The target is a YbgA family protein from Oceanospirillales. The site we address is a mostly helical surface, met by a 63-residue minibinder with two helices.

Target sequence: MADIYTSYHALLQHHSRQKYRLMAHHYEGYRELGRYLAQAHDQPLDNVVQHYRERFEYHMAFPATRKSHTNVLQHIFGYLKREIDSASKRDILASIEAYRLGQTSLDVPLTLLDRYIQRFGSDYIRQQSYLNPGLHESDTRSHT

Starting binder: SDSDEDIAELRRPIRSLISFARELLRRLAETEDPDEREELIEQIPAVIELIMDLMEEIAEMRR

The two are predicted to dock like this:
Amino acid sequence: MADIYTSYHALLQHHSRQKYRLMAHHYEGYRELGRYLAQAHDQPLDNVVQHYRERFEYHMAFPATRKSHTNVLQHIFGYLKREIDSASKRDILASIEAYRLGQTSLDVPLTLLDRYIQRFGSDYIRQQSYLNPGLHESDTRSHT
Amino acid sequence: SDSDEDIAELRRPIRSLISFARELLRRLAETEDPDEREELIEQIPAVIELIMDLMEEIAEMRR
């Protein structure tokens, strides 16, 4: 983890992969960090990395909720709408709705969505850290 | 409005990145160092991606 921040462009790549994790927790953090990085390209890398990590952790401390996760799942589904058939779209949407209503855990729609994203998604959406299923177990505890 | 203020806050960051991208492209055209060339080839797309992301935020704010 620390070694992937060895350059400004590596930090930009990392930031791009965090969009939907930050959206689930505090989307203003994604905007803040993007604006910061845009003006940080000529600053000492160690200072940029330290600031980025501190602010990233601050925004990730906002609790994700069933509502915010539902919003993220719907956004990620948007990368598939033009790539898959109507029956598959209906199955994904039904799985997201079951999660929204409290009928399933997050990993159910997330695993289904990830399966389609791995096959039909762009490199950008495939690389999103949000699709790592281990990252969400603590998020739901903070909002009960 | 809050949307107009948020859009105005994005103008300076975007200008900074465009200026940086132009400098990187100039260096790519001029460099004879293969290590610098490889670094620029990786760096330029990452900078352009951030520019596009910020411009997308402006487009979303205008909807």
């Amino acid at each position: 983890m620390a070694d992937i921040y060895t350059s400004y462009h590596a930090l930009l790549q990392h930031h791009s992969r965090q969009k939907y994790r930050l959206m689930a927790h505090h989307y203003e953090g994604y905007r803040e960090l993007g604006r910061y990085l845009a003006q940080a390209h000529d600053q000492p890398l160690d200072n940029v990395v330290q600031h980025y990590r501190e602010r990233f952790e601050y925004h990730m401390a906002f609790p994700a909720t069933r509502k915010s996760h539902t919003n993220v799942l719907q956004h990620i589904f948007g990368y598939l709408k033009r790539e898959i058939d109507s029956a598959s779209k209906r199955d994904i949407l039904a799985s997201i709705e079951a999660y929204r209503l409290g009928q399933t855990s997050l990993d159910v729609p997330l695993t289904l969505l990830d399966r389609y994203i791995q096959r039909f998604g762009s490199d950008y959406i495939r690389q999103q850290s949000y699709l790592n299923p281990g990252l969400h177990e603590s998020d739901t505890r903070s909002h009960t | 409005s809050d949307s107009d203020e948020d859009i105005a806050e994005l103008r300076r960051p975007i200008r900074s990145l465009i200026s940086f991208a132009r400098e990187l492209l100039r260096r790519l055209a001029e460099t004879e160092d293969p290590d610098e060339r490889e670094e620029l080839i990786e760096q330029i797309p990452a900078v352009i991606e951030l520019i596009m992301d910020l411009m997308e935020e402006i487009a979303e704010m205008r909807r």

At the outset, binder leucines lie against the target's Gly34, Arg35, Leu37 and Ala38, with more polar contacts at its His9, Lys19 and His41. Every structure and binding effect here comes from calculation, not experiment. Each candidate is made from the best design so far, which we call the parent sequence.

## Candidate 1: E42R and L54A

We begin with E42R and L54A in helix 2, and predicted binding is greatly reduced. In the parent, Glu42 hydrogen-bonds to the target's His9, and Leu54 rests on its Gly34. The mutant has no reliable placement, so we cannot divide the blame.

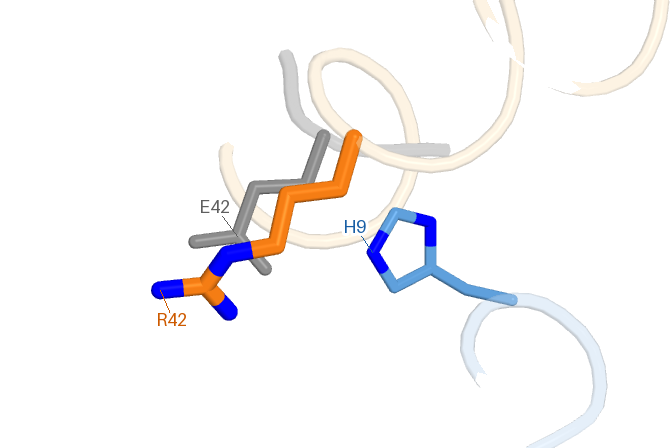
E42R beside target His9, with the old side chain gray, the new one orange and the target's residues blue. The close-ups each come from a single predicted structure, whose polar contacts are dashed; a bond that most other predictions lack is treated as absent in the text.

## Candidate 2: L54S

L54S alone ranks far lower, with no dependable binding mode. Target Gly34 has no side chain, so leucine probably fills space above it that serine cannot. The same could apply to the alanine we just saw.

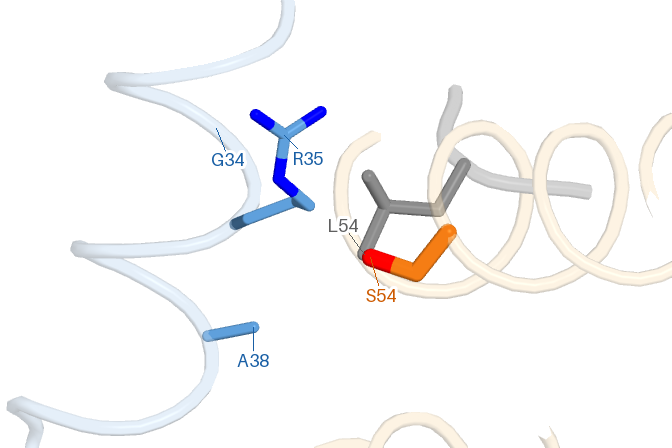
L54S with target Gly34, Arg35 and Ala38.

## Candidate 3: R12H

With R12H in helix 1, predicted binding is essentially unchanged. Arg12 only grazes target Gln39, and histidine finds no lasting partner, so little seems at stake. Binder Glu57 gains a salt bridge to target Arg31, without evident benefit. We keep the starting sequence.

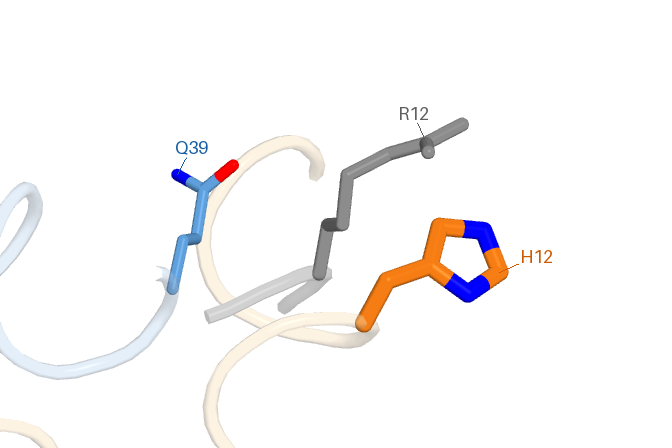
R12H near target Gln39.

## Candidate 4: F20H

F20H is predicted to be tolerated, leaving the parent in place. Phe20, in helix 1, lies against the target's Tyr8 and His41. Histidine keeps His41 but trades Tyr8 for a hydrogen bond to target His9, apparently an even exchange.

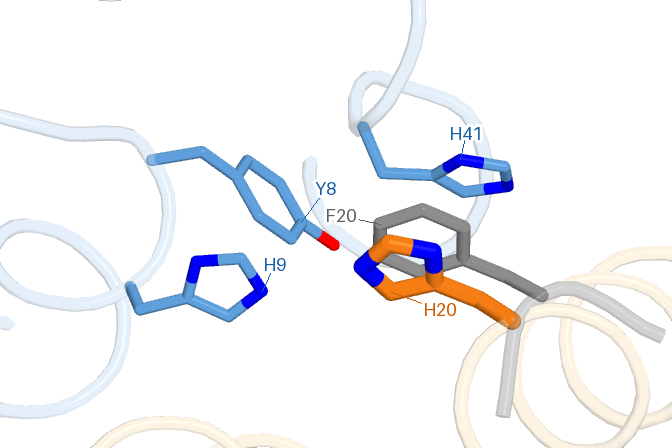
F20H among target Tyr8, His9 and His41.

## Candidate 5: E57M

Next comes E57M in helix 2, and the modelled interaction gets stronger. Glutamate leans on target Arg31; methionine keeps that contact and adds target Tyr30. A flexible, nonpolar chain plausibly suits both the aromatic ring and arginine's hydrocarbon stem. This becomes the parent sequence.

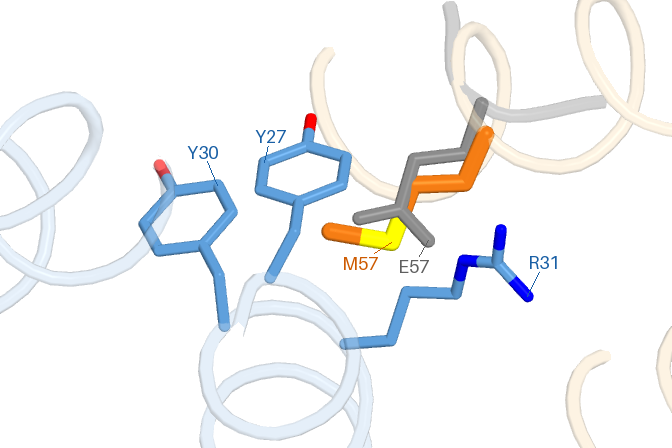
E57M with target Tyr27, Tyr30 and Arg31.

## Candidate 6: L10F and F20I

Together, L10F and F20I are predicted to be very damaging. In the parent's first helix, Leu10 meets target Arg35, and Phe20 meets target Tyr8 and His41. No trustworthy complex emerges; added bulk at 10 or the lost ring at 20 could be responsible.

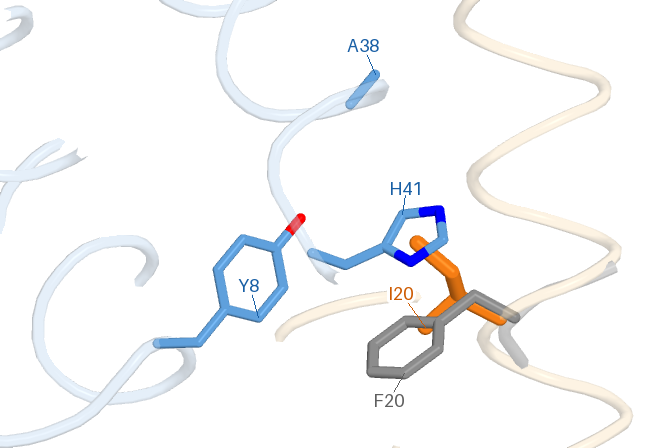
F20I laid onto the parent's pose, with target Tyr8, Ala38 and His41.

## Candidate 7: L17D and E42K

L17D with E42K ranks far lower. Leu17, in helix 1, covers target Ala38, whereas Glu42 now only brushes the target's His9 and Gln13. Placing a charge against alanine's methyl group is the likelier problem, but the mutations come together and the new geometry is uncertain.

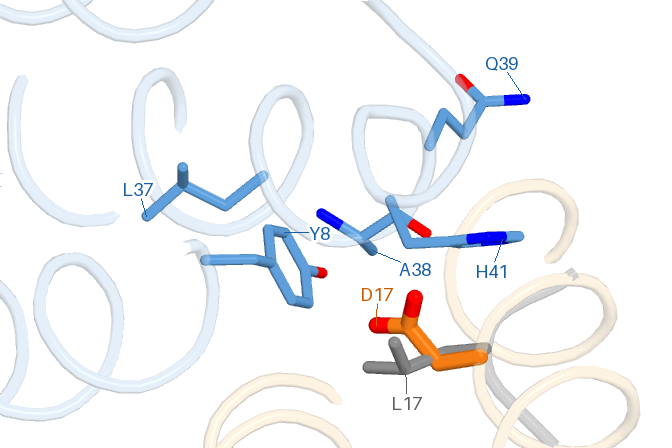
L17D overlaid on the parent's pose, with target Tyr8, Leu37, Ala38, Gln39 and His41.

## Candidate 8: L17W

L17W sharply reduces predicted binding. The binder can no longer be placed with confidence, suggesting that hydrophobicity is not enough: the space over target Ala38 seems to fit leucine but not tryptophan.

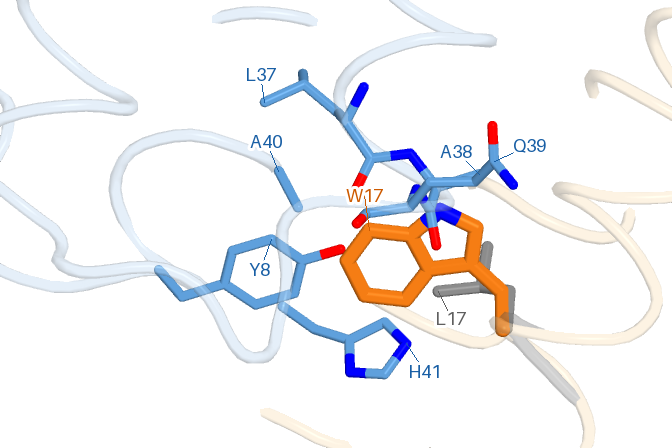
L17W overlaid on the parent's pose, with target Tyr8 and Leu37 through His41.

## Candidate 9: F20Y and E30A

With F20Y and E30A, both in helix 1, predicted binding is improved. Tyrosine preserves the ring's contacts with target Tyr8 and His41 and adds a hydrogen bond to target His9. Binder position 30 has no persistent target contact before or after, so tyrosine is the likelier contributor, though it is not tested alone. We carry both forward.

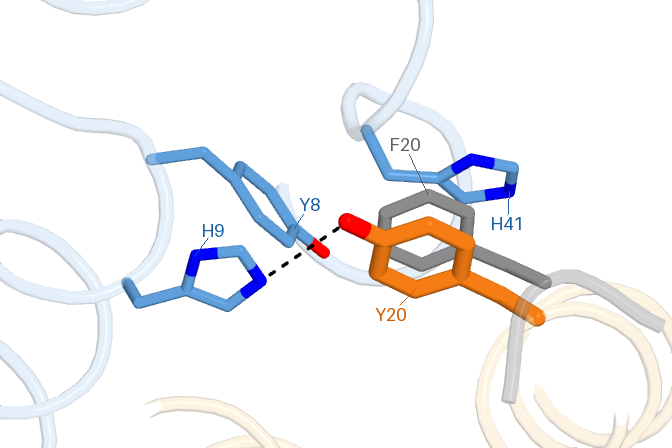
F20Y among target Tyr8, His9 and His41.

## Candidate 10: S16I and A46L

The pair S16I and A46L ranks higher. In helix 1, Ile16 gives up serine's hydrogen bond to target His41 and settles against target Gln39. In helix 2, Ala46 touches only the target's Leu12, while leucine also reaches its His9 and Gln13.

Elsewhere, binder Glu49 gains a salt bridge to target Lys19, binder Glu60 hydrogen-bonds to target His75, and binder Asp53 leaves target Tyr30. Fuller packing may explain the gain, though neither mutation can claim it alone. Both join the parent sequence.

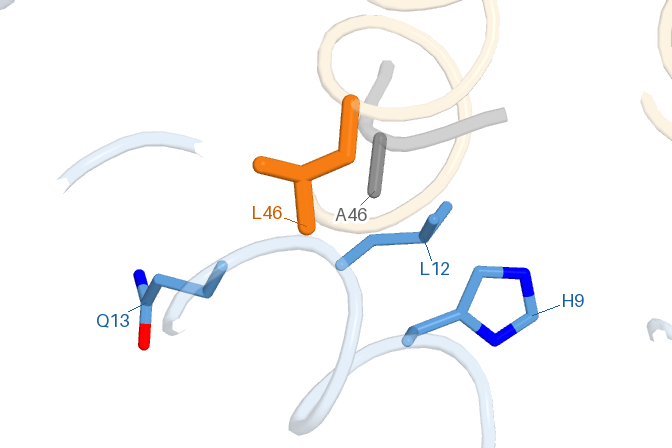
A46L with target His9, Leu12 and Gln13.

## Candidate 11: Q43S and D53P

Q43S with D53P is far inferior by the score. Ser43 hydrogen-bonds to target His9, where glutamine rested. Pro53 touches target Tyr30 but loses aspartate's salt bridge to target Lys19, and the binder shifts. Proline may also distort helix 2, since it cannot donate a backbone hydrogen bond.

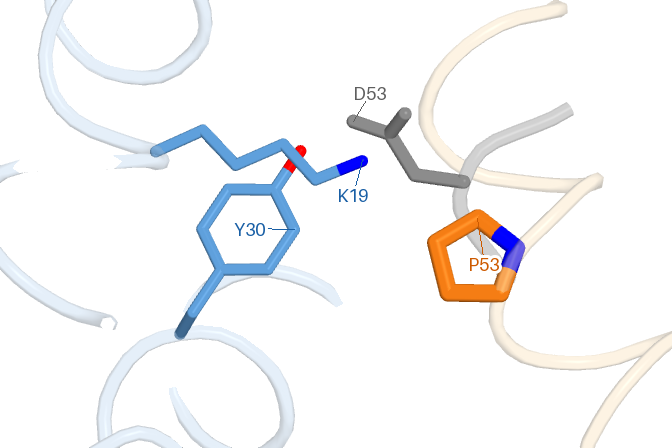
D53P with target Lys19 and Tyr30.

## Candidate 12: L50K

Under L50K, the modelled interaction gets much weaker. Leu50, in helix 2, nestles among the target's Gly34, Leu37 and Ala38. Lysine yields no convincing complex, probably because burying a charge on that nonpolar patch is costly.

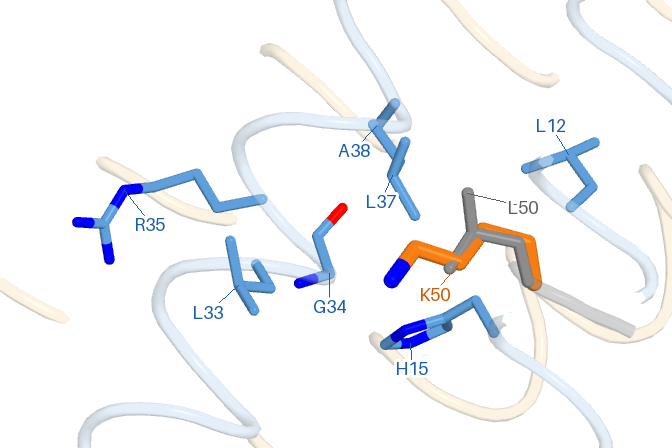
L50K laid onto the parent's pose, with target residues including Leu12, Gly34, Leu37 and Ala38.

## Candidate 13: P13S and M57W

P13S and M57W leave predicted binding about the same. In helix 1, serine replaces proline's packing against target Arg35 and Gln39 with a hydrogen bond to Gln39. Tryptophan retains target Tyr30 and Arg31 and adds Arg35. However, binder Tyr20 loses target His9, and binder Asp6 loses its salt bridge to Arg31. Gains and losses may cancel, and the parent stays.

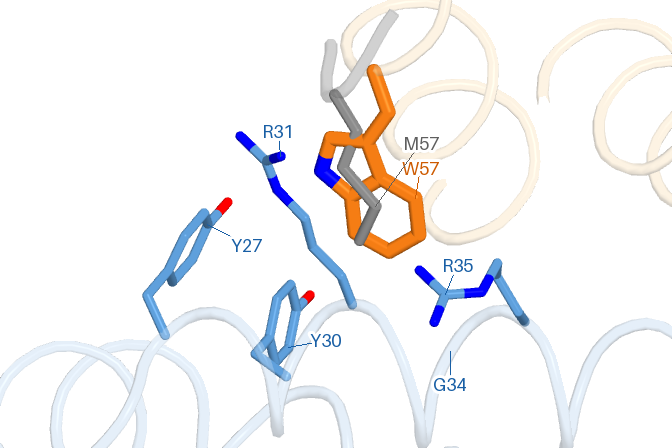
M57W with target Tyr27, Tyr30, Arg31, Gly34 and Arg35.

## Candidate 14: L46V and E49R

L46V plus E49R ranks lower. The shorter valine keeps target Leu12 and Gln13 but misses His9. Arg49 still touches target Tyr124, yet loses glutamate's hydrogen bonds to the target's Ser16 and Tyr124 and its salt bridge to Lys19. Both shorter reach and reversed charge could contribute.

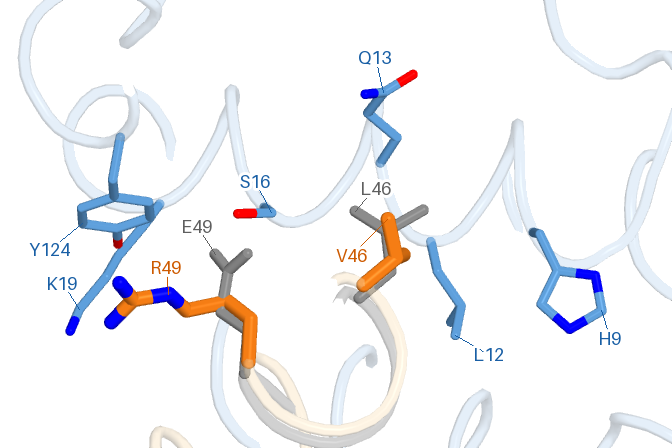
L46V and E49R with target His9, Leu12, Gln13, Ser16, Lys19 and Tyr124.

## Candidate 15: P13D and L17F

Combining P13D and L17F is predicted to be severely damaging. The parent's Pro13 lies on target Arg35 and Gln39, and its Leu17 on target Ala38; the mutant's contacts are too uncertain to read. Crowding at 17 would fit the tryptophan result, but aspartate may matter too.

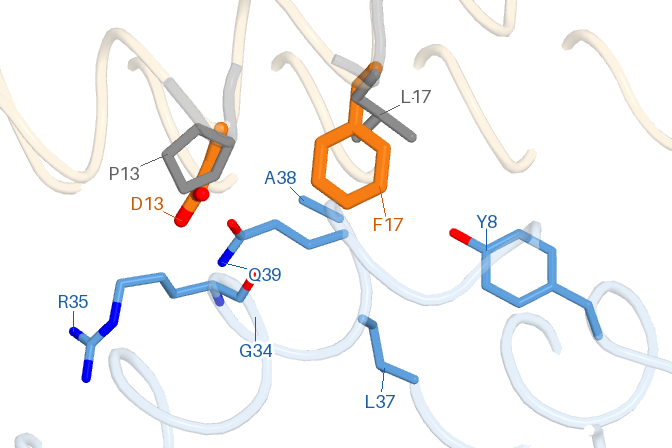
P13D and L17F overlaid on the parent's pose, with target residues including Arg35, Ala38 and Gln39.

## Candidate 16: L50I

L50I ranks far lower than its parent. Isoleucine keeps the target's Gly34 and Leu37 but exchanges Ala38 for His15, while binder Tyr20 and Leu46 both lose target His9. Moving the branch nearer the backbone seems enough to disturb the wider fit.

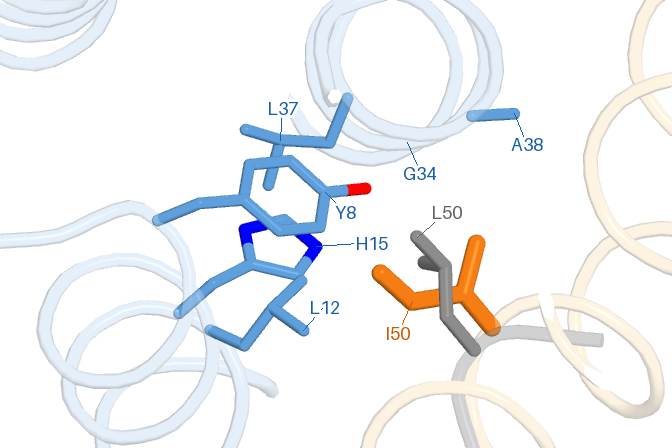
L50I with target Tyr8, Leu12, His15, Gly34, Leu37 and Ala38.

## Candidate 17: E9D and M57Y

With E9D and M57Y, predicted binding is reduced. In helix 1, Asp9 forms a salt bridge to target Arg35, which glutamate scarcely reached. Tyr57 keeps target Arg31 but swaps Tyr30 for Tyr27, and binder Tyr20 and Leu46 lose target His9. Those losses may outweigh the new bridge.

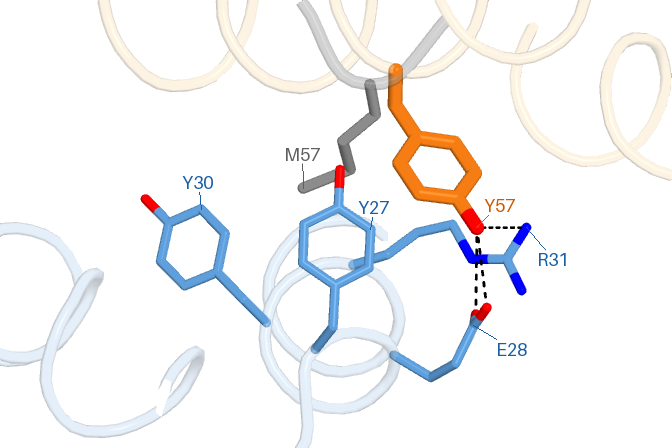
M57Y with target Tyr27, Glu28, Tyr30 and Arg31.

## What the predictions favor

Our best design is candidate 10, carrying S16I, F20Y, E30A, A46L and E57M. It ranks far above the start, with a confidently predicted interface.

Final sequence: SDSDEDIAELRRPIRILISYARELLRRLAATEDPDEREELIEQIPLVIELIMDLMEMIAEMRR

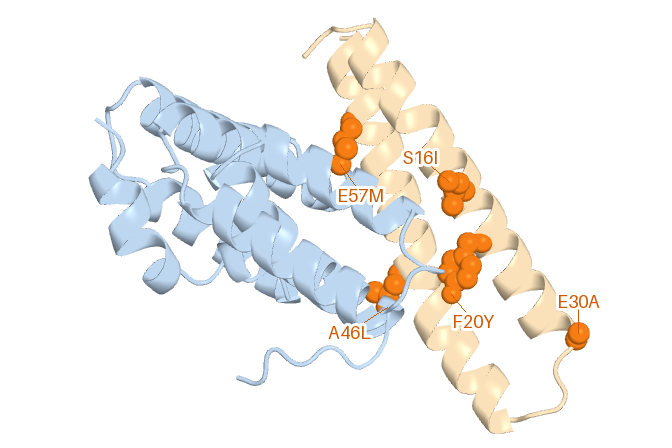
The final complex, with the target pale blue, the binder pale orange and side chains that differ from the start as orange spheres.

The predictions favor leucines at binder positions 17, 50 and 54, covering the target's Gly34, Leu37 and Ala38. Around them, the best design places a hydrogen-bonding aromatic ring at 20 and leucine at 46, both reaching target His9, with isoleucine at 16 against target Gln39. Methionine at 57 spans target Tyr30 and Arg31, and acidic residues at 49 and 53 pair with target Lys19.

The models argue against charge or altered branching at 50, a very bulky ring at 17 and a small polar residue at 54. Less directly, paired mutations warn against charge at 17, arginine at 49 and proline at 53. At the center of this site, predicted binding calls for nonpolar side chains of closely matching shape.